# Designing a minibinder for the antirestriction protein ArdA

The surface this binder covers on ArdA, an antirestriction protein from Bacillota, is built from several helices, a loop and a bit of strand. It mixes nonpolar side chains with charged ones. The binder is a 69-residue miniprotein that presents two helices to it.

The target sequence, possibly a single domain, is: MLIRLKSIDRKEESIMFNFPYDESEISNVYNQLDIEISAAHNCYIEEVVYDSDMNEVLKGKECNIDELNFLFKRMDSFDIKERKVFFASAFAENPKTIAELINISFNTHCYSLVSDFNNLETVGKDLYLSEKQAVAVKELDELDGESFAMGVIKNNPNSRITPYGVLYKNINEPEQIYNGKQFPQ

The starting binder is: GRLRFPYPNYVLNGKGEIDLFEFAAELDPEDRRELFRLAVAVYRAASRGDDEAFEEAYADLEEFLEEHL

This is the structural model for those sequences.
Amino acid sequence: MLIRLKSIDRKEESIMFNFPYDESEISNVYNQLDIEISAAHNCYIEEVVYDSDMNEVLKGKECNIDELNFLFKRMDSFDIKERKVFFASAFAENPKTIAELINISFNTHCYSLVSDFNNLETVGKDLYLSEKQAVAVKELDELDGESFAMGVIKNNPNSRITPYGVLYKNINEPEQIYNGKQFPQ
Amino acid sequence: GRLRFPYPNYVLNGKGEIDLFEFAAELDPEDRRELFRLAVAVYRAASRGDDEAFEEAYADLEEFLEEHL
């Protein structure tokens, strides 16, 4: 992904980099940006060129370039559904740092997103099955799944309307996995 | 005035605060789907800073709320 960056201390020179990059390119990246390896924040993100969703999340942030690279490596593993949940969660939480975004990227399985509002019947029946573990076929057939889904969503304090659909928290508990020191495995 | 979004599921207008999930729960399914499409469009326009799209989506949502309150 092509990103326009500049060193925090060298505001007049912008450089375009492809992310993610591998370990063999680290020295070249630091040399081209003229940045300090040890600095907590060493880059400013001017623009993500070809991805408007990533641009909205990243544009204007100061970052550590290694953290930014790790986020892109993590996001390369996302399918389309995980990617939408990530952006919906980033909208809802309004993170200020790349470290916060890294943690959001590891907690996508804790949230569900309804993007097609014709699917609420199925969403409700799936939620009901999850609560009960085992359900008679007749009981499930008689359930008003859409009304059940709306009950769960409206009573969930973490539910949010987002640019990507309706986000709600499932039974999985989010964790802070990255504390700014060692990248998660 | 302008809608204010203190939380992603609330809309403030000149008449008070509306919880969009509580409101949606009382609608027929087709109206509920329309409400969610309208609300998502408002949030999408707001997040992109597209003032023209925002004013259009906001007017549509406001009209929808008035027709169903």
């Amino acid at each position: 992904m092509l990103i326009r960056l500049k060193s925090i201390d060298r505001k007049e020179e912008s450089i375009m980099f492809n992310f993610p990059y591998d370990e063999s390119e680290i020295s070249n990246v630091y040399n081209q940006l003229d940045i300090e390896i040890s600095a907590a924040h060493n880059c400013y993100i001017e623009e993500v060129v070809y991805d408007s969703d990533m641009n909205e999340v990243l544009k204007g942030k100061e970052c550590n370039i290694d953290e930014l690279n790790f986020l892109f490596k993590r996001m390369d593993s996302f399918d389309i559904k995980e990617r939408k949940v990530f952006f919906a969660s980033a909208f809802a939480e309004n993170p200020k740092t790349i470290a916060e975004l890294i943690n959001i990227s590891f907690n996508t399985h804790c949230y569900s997103l309804v993007s097609d509002f014709n699917n609420l019947e199925t969403v409700g029946k799936d939620l009901y099955l999850s609560e009960k573990q085992a359900v008679a076929v007749k009981e499930l057939d008689e359930l008003d799944g859409e009304s059940f889904a709306m009950g769960v969503i409206k009573n969930n304090p973490n539910s949010r309307i987002t640019p990507y659909g309706v986000l709600y928290k499932n039974i999985n508990e989010p964790e802070q996995i990255y504390n700014g020191k060692q990248f998660p495995q | 005035g302008r809608l204010r979004f203190p939380y992603p599921n609330y809309v403030l207008n000149g008449k008070g605060e509306i919880d969009l999930f509580e409101f949606a729960a009382e609608l027929d399914p087709e109206d509920r789907r329309e409400l969610f499409r309208l609300a998502v469009a408002v949030y999408r326009a707001a997040s992109r800073g597209d003032d023209e799209a925002f004013e259009e989506a906001y007017a549509d949502l406001e009209e929808f709320l008035e027709e169903h309150l």

Every structure here is computed, and each mutation's effect is inferred from those predictions, not measured. Each variant is built on the best design so far, called the template, and compared with it.

## Where the first two helices meet the target

The binder's A25, in its first helix, rests against the target's M150 and K154. How does A to P at position 25 change binding? It is predicted to erode binding severely.

The variant finds no reliable placement on the target. Proline lacks the backbone hydrogen that a helix uses for hydrogen bonding, so it probably distorts this contact point.

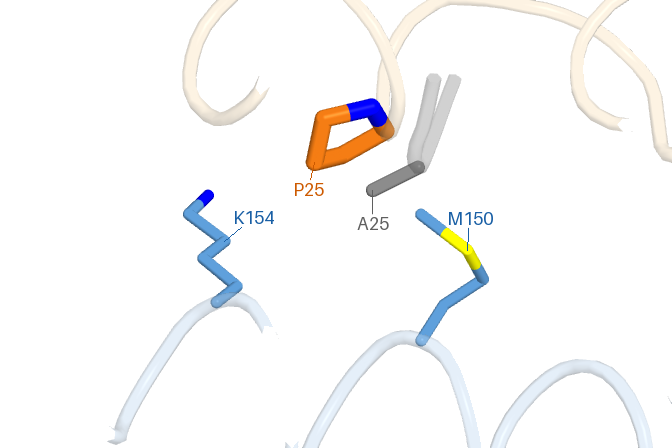
A to P at position 25 beside the target's M150 and K154, with the old side chain gray, the new one orange and target residues blue. Only one of the repeated predictions is pictured each time, with dashes for its possible hydrogen bonds; the text follows the consensus of the predictions, so the two can differ.

The binder's A46, in the second helix, has no lasting contact with the target. Would A to L at position 46 compromise the hold? Yes, the predicted hold weakens.

The leucine makes no lasting contact either, and the binder's A25 loses the target's K154. The contacts do little to explain this distant effect.

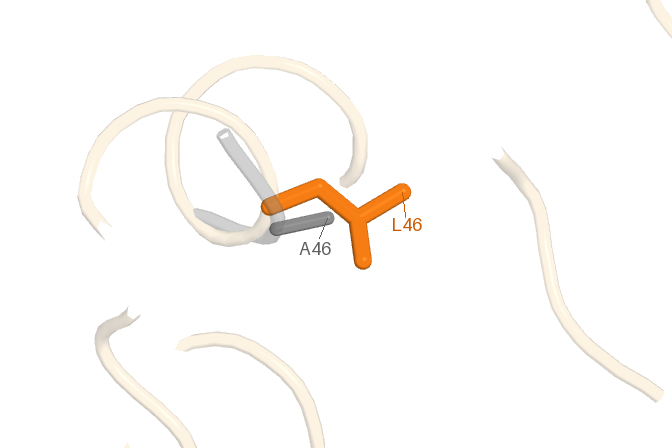
A to L at position 46, with the old binder laid onto the new pose and no target residue close enough to draw.

One variant combines L to I at position 20, A to L at 25, R to V at 44 and R to Y at 48. On the target, the first three old residues touch I161, the M150 and K154 pair, and P163, respectively; the fourth has no steady partner. Does binding survive intact? No, it is predicted to weaken greatly.

No dependable pose emerges. Leucine may crowd position 25, but the four mutations cannot be judged separately.

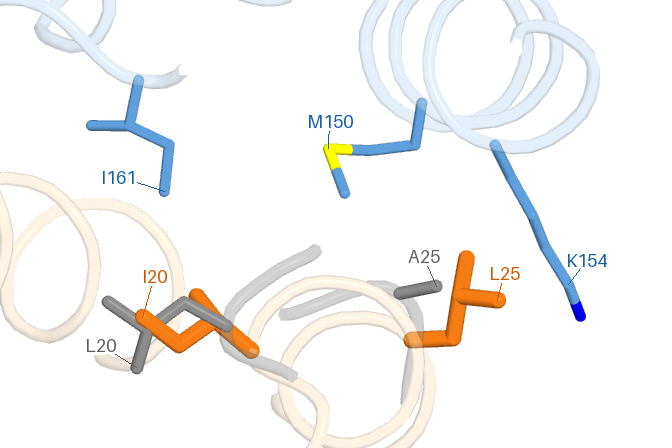
A to L at position 25 and L to I at 20, with the target's M150, K154 and I161.

The binder's R32, in the second helix, lies against the target's M150 and E146, forming a salt bridge with the latter. With R to Y at position 32, is binding tighter or looser? Much looser, by prediction.

The complex no longer settles convincingly. Tyrosine offers bulk but no positive charge, which suggests that the pairing with the target's E146 matters.

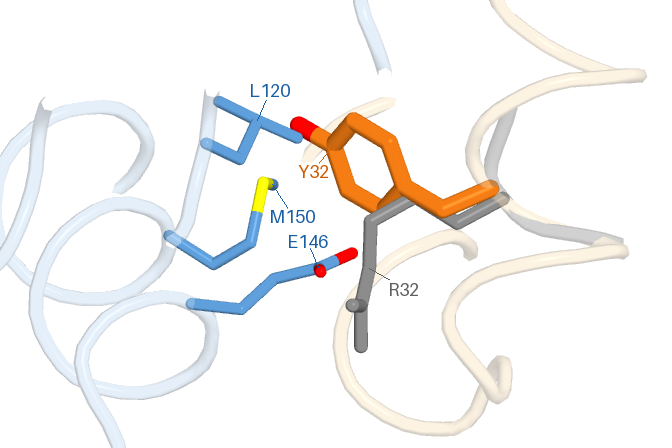
R to Y at position 32, laid onto the earlier pose beside the target's L120, E146 and M150.

The binder's F21 nestles among the target's I153, K154, S159, R160, I161 and V166, and the binder's E22 pairs with that same lysine. Take F to E at position 21, E to Y at 22, A to W at 25 and R to E at 32, the last two replacing residues that touch the target's M150. Does this variant bind more or less avidly? Less avidly, the prediction says.

The pose shifts, and positions 21, 22 and 25 lose steady contact. The binder's E32 pairs with the target's K154, while the binder's K15 comes near the like-charged target residue R160. A glutamate plausibly suits the largely nonpolar site at position 21 poorly, though no single mutation can be blamed.

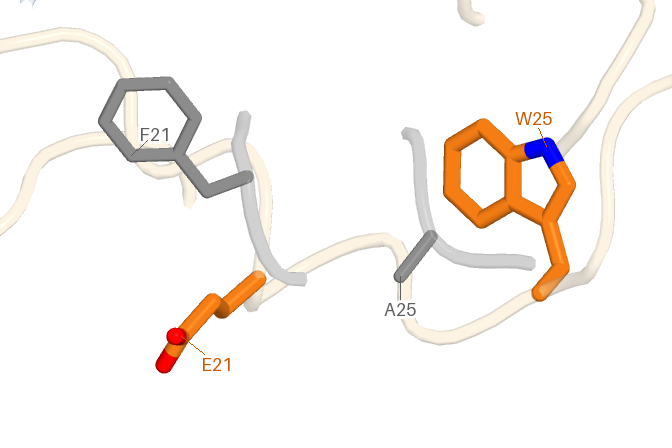
F to E at position 21 and A to W at 25, with the old binder laid onto the new pose and no target residue within drawing range.

## Along the second helix

The binder's Y43 lies against the target's F91, I161 and P163. Is Y to I at position 43 a mutation you would regret ordering? No, predicted binding improves, and this variant becomes the template.

Isoleucine keeps those partners and adds the target's T162, while the binder's R44 gains a hydrogen bond to the backbone of the target's P163. A compact nonpolar side chain may let the helix sit closer to this loop.

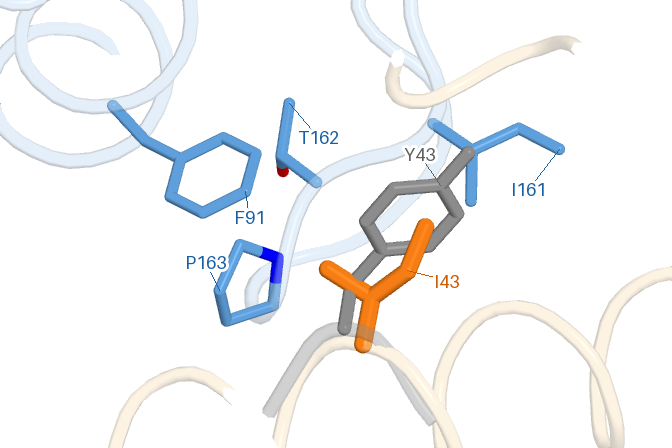
Y to I at position 43, with the target's F91, I161, T162 and P163.

The binder's S47 only grazes the target's E56, F91 and P163. What does S to A at position 47 do to binding? It leaves predicted binding about as it is, so the template keeps serine.

Alanine brushes the same residues, suggesting that the hydroxyl contributes little in this template.

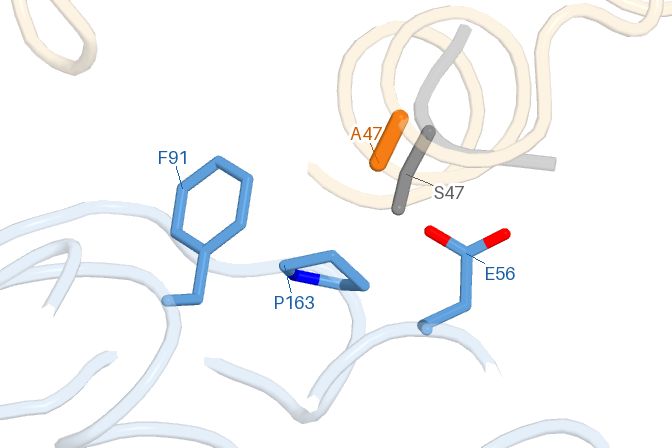
S to A at position 47, with the target's E56, F91 and P163.

The binder's A39 touches the target's I161. Would A to I at position 39 loosen the hold? Yes, the modelled hold suffers badly.

Isoleucine still touches the target's I161, which the binder's F36 now reaches too, and the binder's R48 pairs with the target's E56. But binder positions 21, 33 and 36 lose contacts with the target's K154, N118 and V166, respectively. The added bulk probably wedges the surfaces out of alignment.

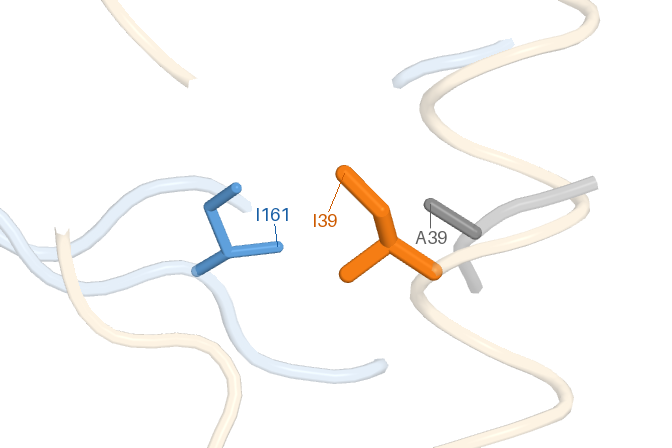
A to I at position 39, with the target's I161.

The binder's P29, near the start of the second helix, sits against the target's E146. Does binding come through P to E at position 29 intact? No, it is expected to fall sharply.

The glutamate lies against the target's N118 instead. The binder's R33 loses both its salt bridge to the target's E146 and its hydrogen bond to the backbone of the target's F117. Repulsion between the glutamates is a plausible cause, as is the loss of proline's rigidity.

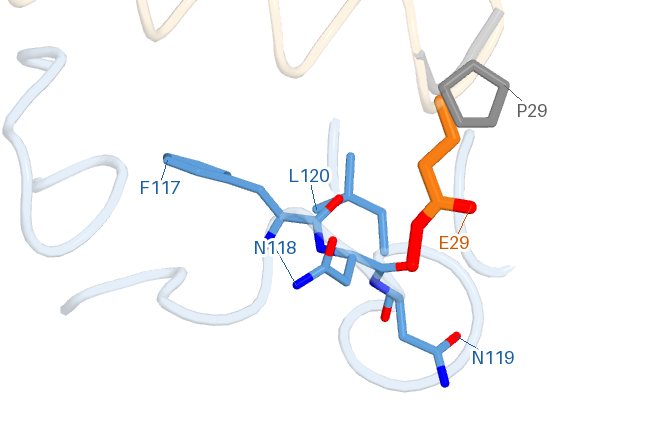
P to E at position 29, with the old binder laid onto the new pose and the target's F117, N118, N119 and L120.

The binder's F36 contacts the target's F117, M150 and V166. Does F to L at position 36 bind more tightly or more loosely than the template? More tightly, as modelled, and the leucine is carried forward.

Of those partners it keeps only F117. The binder's R37 gains contact with the target's F117 and a hydrogen bond to its N118, while the binder's R33 gives up its hydrogen bonds to both and the binder's P29 eases away from the target's E146. The smaller side chain may let the helix seat better despite touching less.

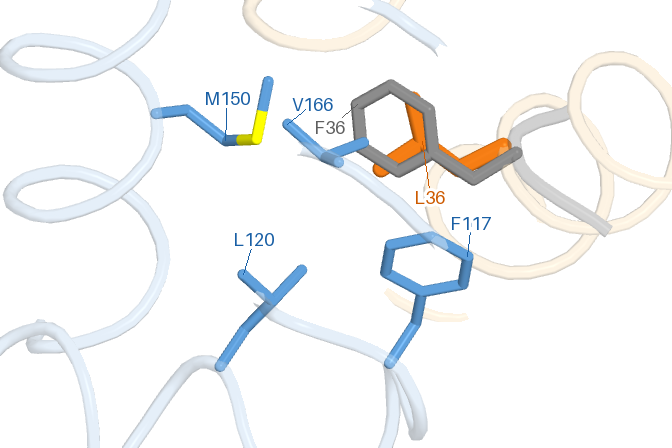
F to L at position 36, with the target's F117, L120, M150 and V166.

The binder's R32 and R33 both pair with the target's E146, its L36 meets the target's F117, and its R48 skims the target's D53 and E56. With R to H at position 32, R to Y at 33, L to Y at 36 and R to Y at 48, is binding more or less avid? It is predicted to be far less avid.

There is no trustworthy pose to inspect. Removing both arginines that face the target's E146 is a likely factor, but the added rings could also be responsible.

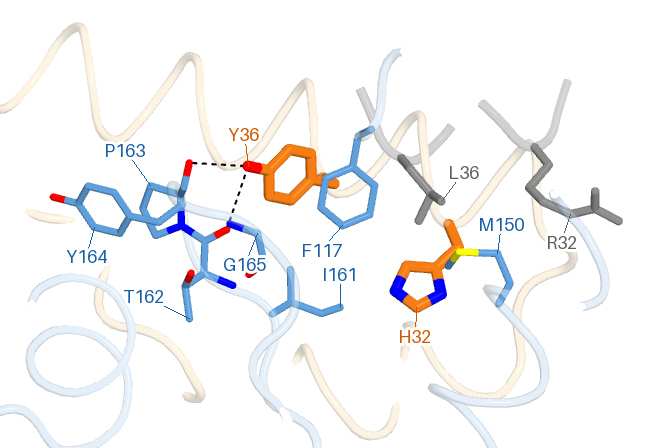
L to Y at position 36 and R to H at 32, with the target's F117, M150, I161, T162, P163, Y164 and G165.

## The binder's loop and first helix

The binder's F21 still lies among the target's I153, K154, S159, R160, I161 and V166, and its E22 pairs with the target's K154. Its Y7 and E55 have no steady partners. Would you regret ordering Y to K at position 7, F to L at 21, E to D at 22 and E to D at 55? No, computed binding improves, and all four enter the template.

Leucine keeps the target's I153, K154, I161 and V166, D22 only brushes the lysine, and positions 7 and 55 remain out of contact. The binder's N9 now lies against the target's R160 and I161, and the binder's V40 gains the target's P163. Leucine may leave room for the binder's loop to approach, but the credit belongs to the set.

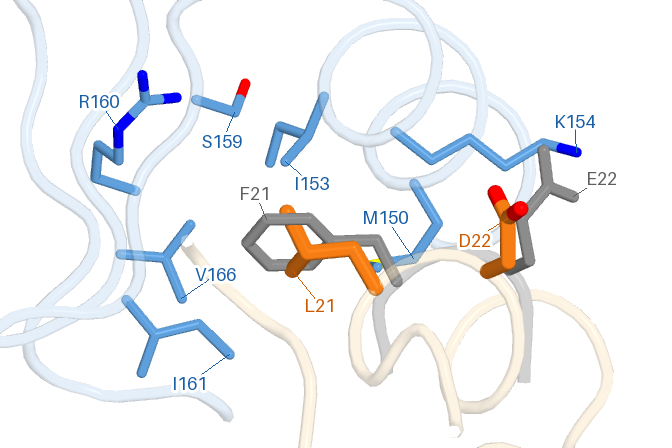
F to L at position 21 and E to D at 22, with the target's M150, I153, K154, S159, R160, I161 and V166.

The binder's N9 also hydrogen bonds to the target's backbone at S159 and I161. Its A39 touches the target's I161, while its D22 and R48 make only glancing contacts. How do N to D at position 9, D to E at 22, A to V at 39 and R to N at 48 change binding? Together they erode predicted binding heavily.

The pose shifts, and positions 9 and 48 lose contact. Binder residues E22 and V39 touch the target's K154 and I161, but binder residues P8, L20 and L21 lose the target's R160, I161 and K154, respectively. Aspartate lacks asparagine's hydrogen bond donor, and valine may crowd position 39 as isoleucine seems to; neither effect is isolated here.

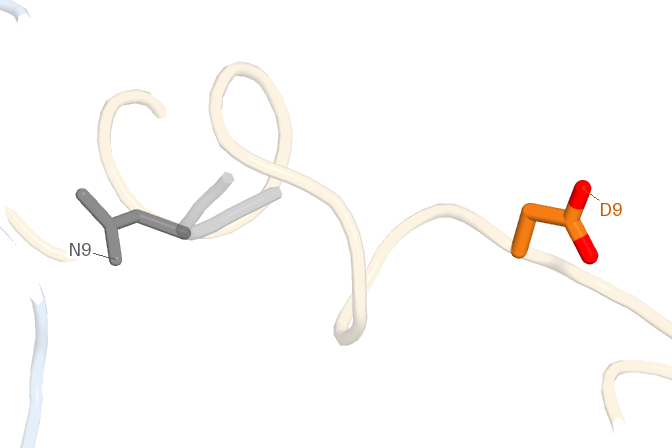
N to D at position 9, with the old binder laid onto the new pose and no target residue near enough to draw.

## Charged and nonpolar contacts across the helices

The binder's R32 still pairs with the target's E146 and leans on its M150. Would R to M at position 32 compromise the hold? Yes, and the predicted loss is large.

Methionine lies against the target's M150, I153 and K154, and the binder's L21 loses the target's I153, K154 and V166. Without a charge to tether it to the target's E146, position 32 seems to drift and displace the first helix.

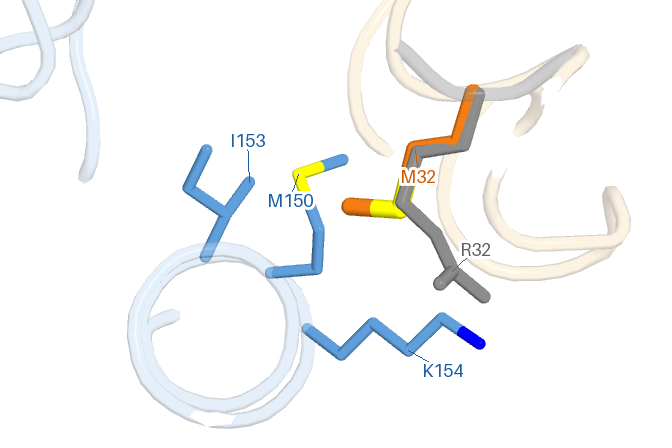
R to M at position 32, with the old binder laid onto the new pose and the target's M150, I153 and K154.

Besides that salt bridge from R32, the binder has P8 on the target's R160, P29 just reaching the target's E146, and R37 on the target's F117 and N118. Does binding survive P to G at position 8, P to L at 29, R to F at 32 and R to K at 37? No, modelled binding drops steeply.

K37 keeps the old contacts, G8 barely reaches its partner, and L29 meets the target's E146 and M150. F32 lies on the target's L120, M150 and I153, while the binder's L21 loses the target's I153 and K154. This echoes the methionine variant, so the missing salt bridge is a suspect, though not the only one.

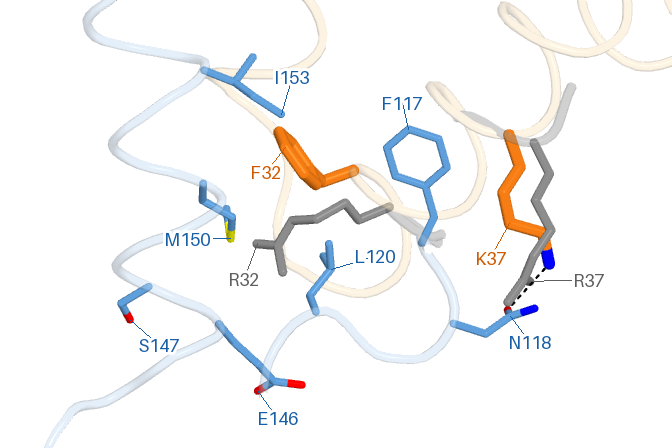
R to F at position 32 and R to K at 37, with the target's F117, N118, L120, E146, S147, M150 and I153.

The binder's V40 fits against the target's F117, P163 and G165. Is binding tighter or looser with V to Q at position 40? It is expected to be much looser.

Glutamine touches the target's P163 and hydrogen bonds to its backbone, but loses the other partners. The binder's R37 also lets go of the target's F117 and N118. The new hydrogen bond apparently cannot repay the lost nonpolar fit.

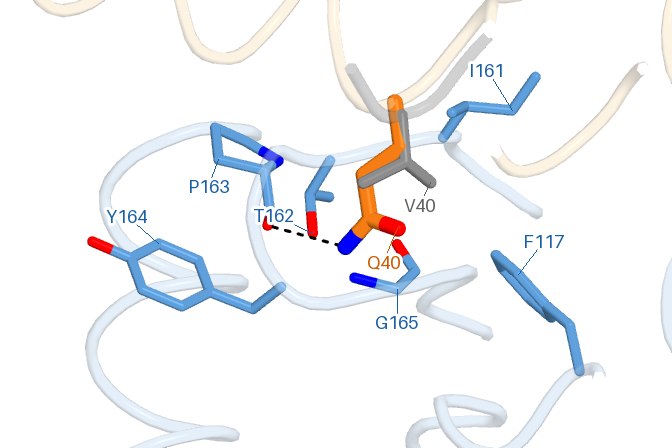
V to Q at position 40, with the target's F117, I161, T162, P163, Y164 and G165.

The binder's L21 sits among the target's I153, K154, I161 and V166. Does L to A at position 21 bind more or less avidly? Far less avidly, according to the prediction.

No credible pose remains. Alanine is probably too short to fill a site that accommodates phenylalanine or leucine.

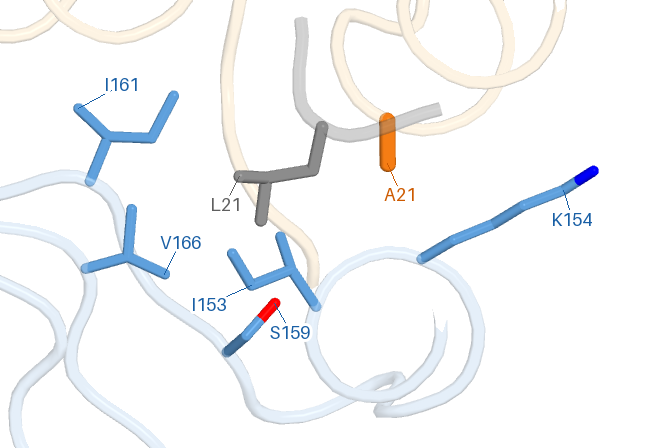
L to A at position 21, with the target's I153, K154, S159, I161 and V166.

## What this surface wants

The best design carries Y to K at position 7, F to L at 21, E to D at 22, F to L at 36, Y to I at 43 and E to D at 55. It is predicted to bind far better than the starting binder, with a confidently modelled interface.

Its sequence is: GRLRFPKPNYVLNGKGEIDLLDFAAELDPEDRRELLRLAVAVIRAASRGDDEAFDEAYADLEEFLEEHL

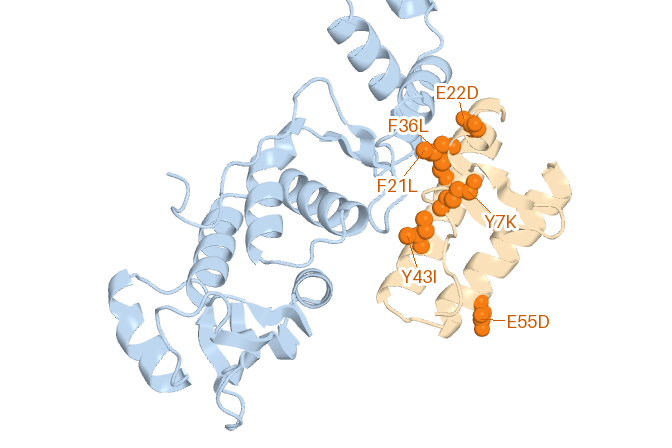
The whole final complex, with the target pale blue, the binder pale orange and the side chains that differ from the start as orange spheres.

The predictions favor medium-sized nonpolar side chains at the heart of the interface. Binder L21 fills the site around the target's I153, I161 and V166. Binder L36 and V40 meet the target's F117, and binder I43 lies between the target's F91 and its loop from I161 to P163.

Around that core, they favor arginine at binder position 32, paired with the target's E146 and joined there by binder R33. The best design also has binder R37 bonded to the target's N118 and binder N9 bonded to the target's loop backbone, though neither is tested alone.

They favor keeping alanine at binder positions 25, 39 and 46. The mutations to avoid are proline at 25, glutamate at 29, loss of the positive charge at 32, added bulk at 39, glutamine at 40 and a side chain as small as alanine at 21.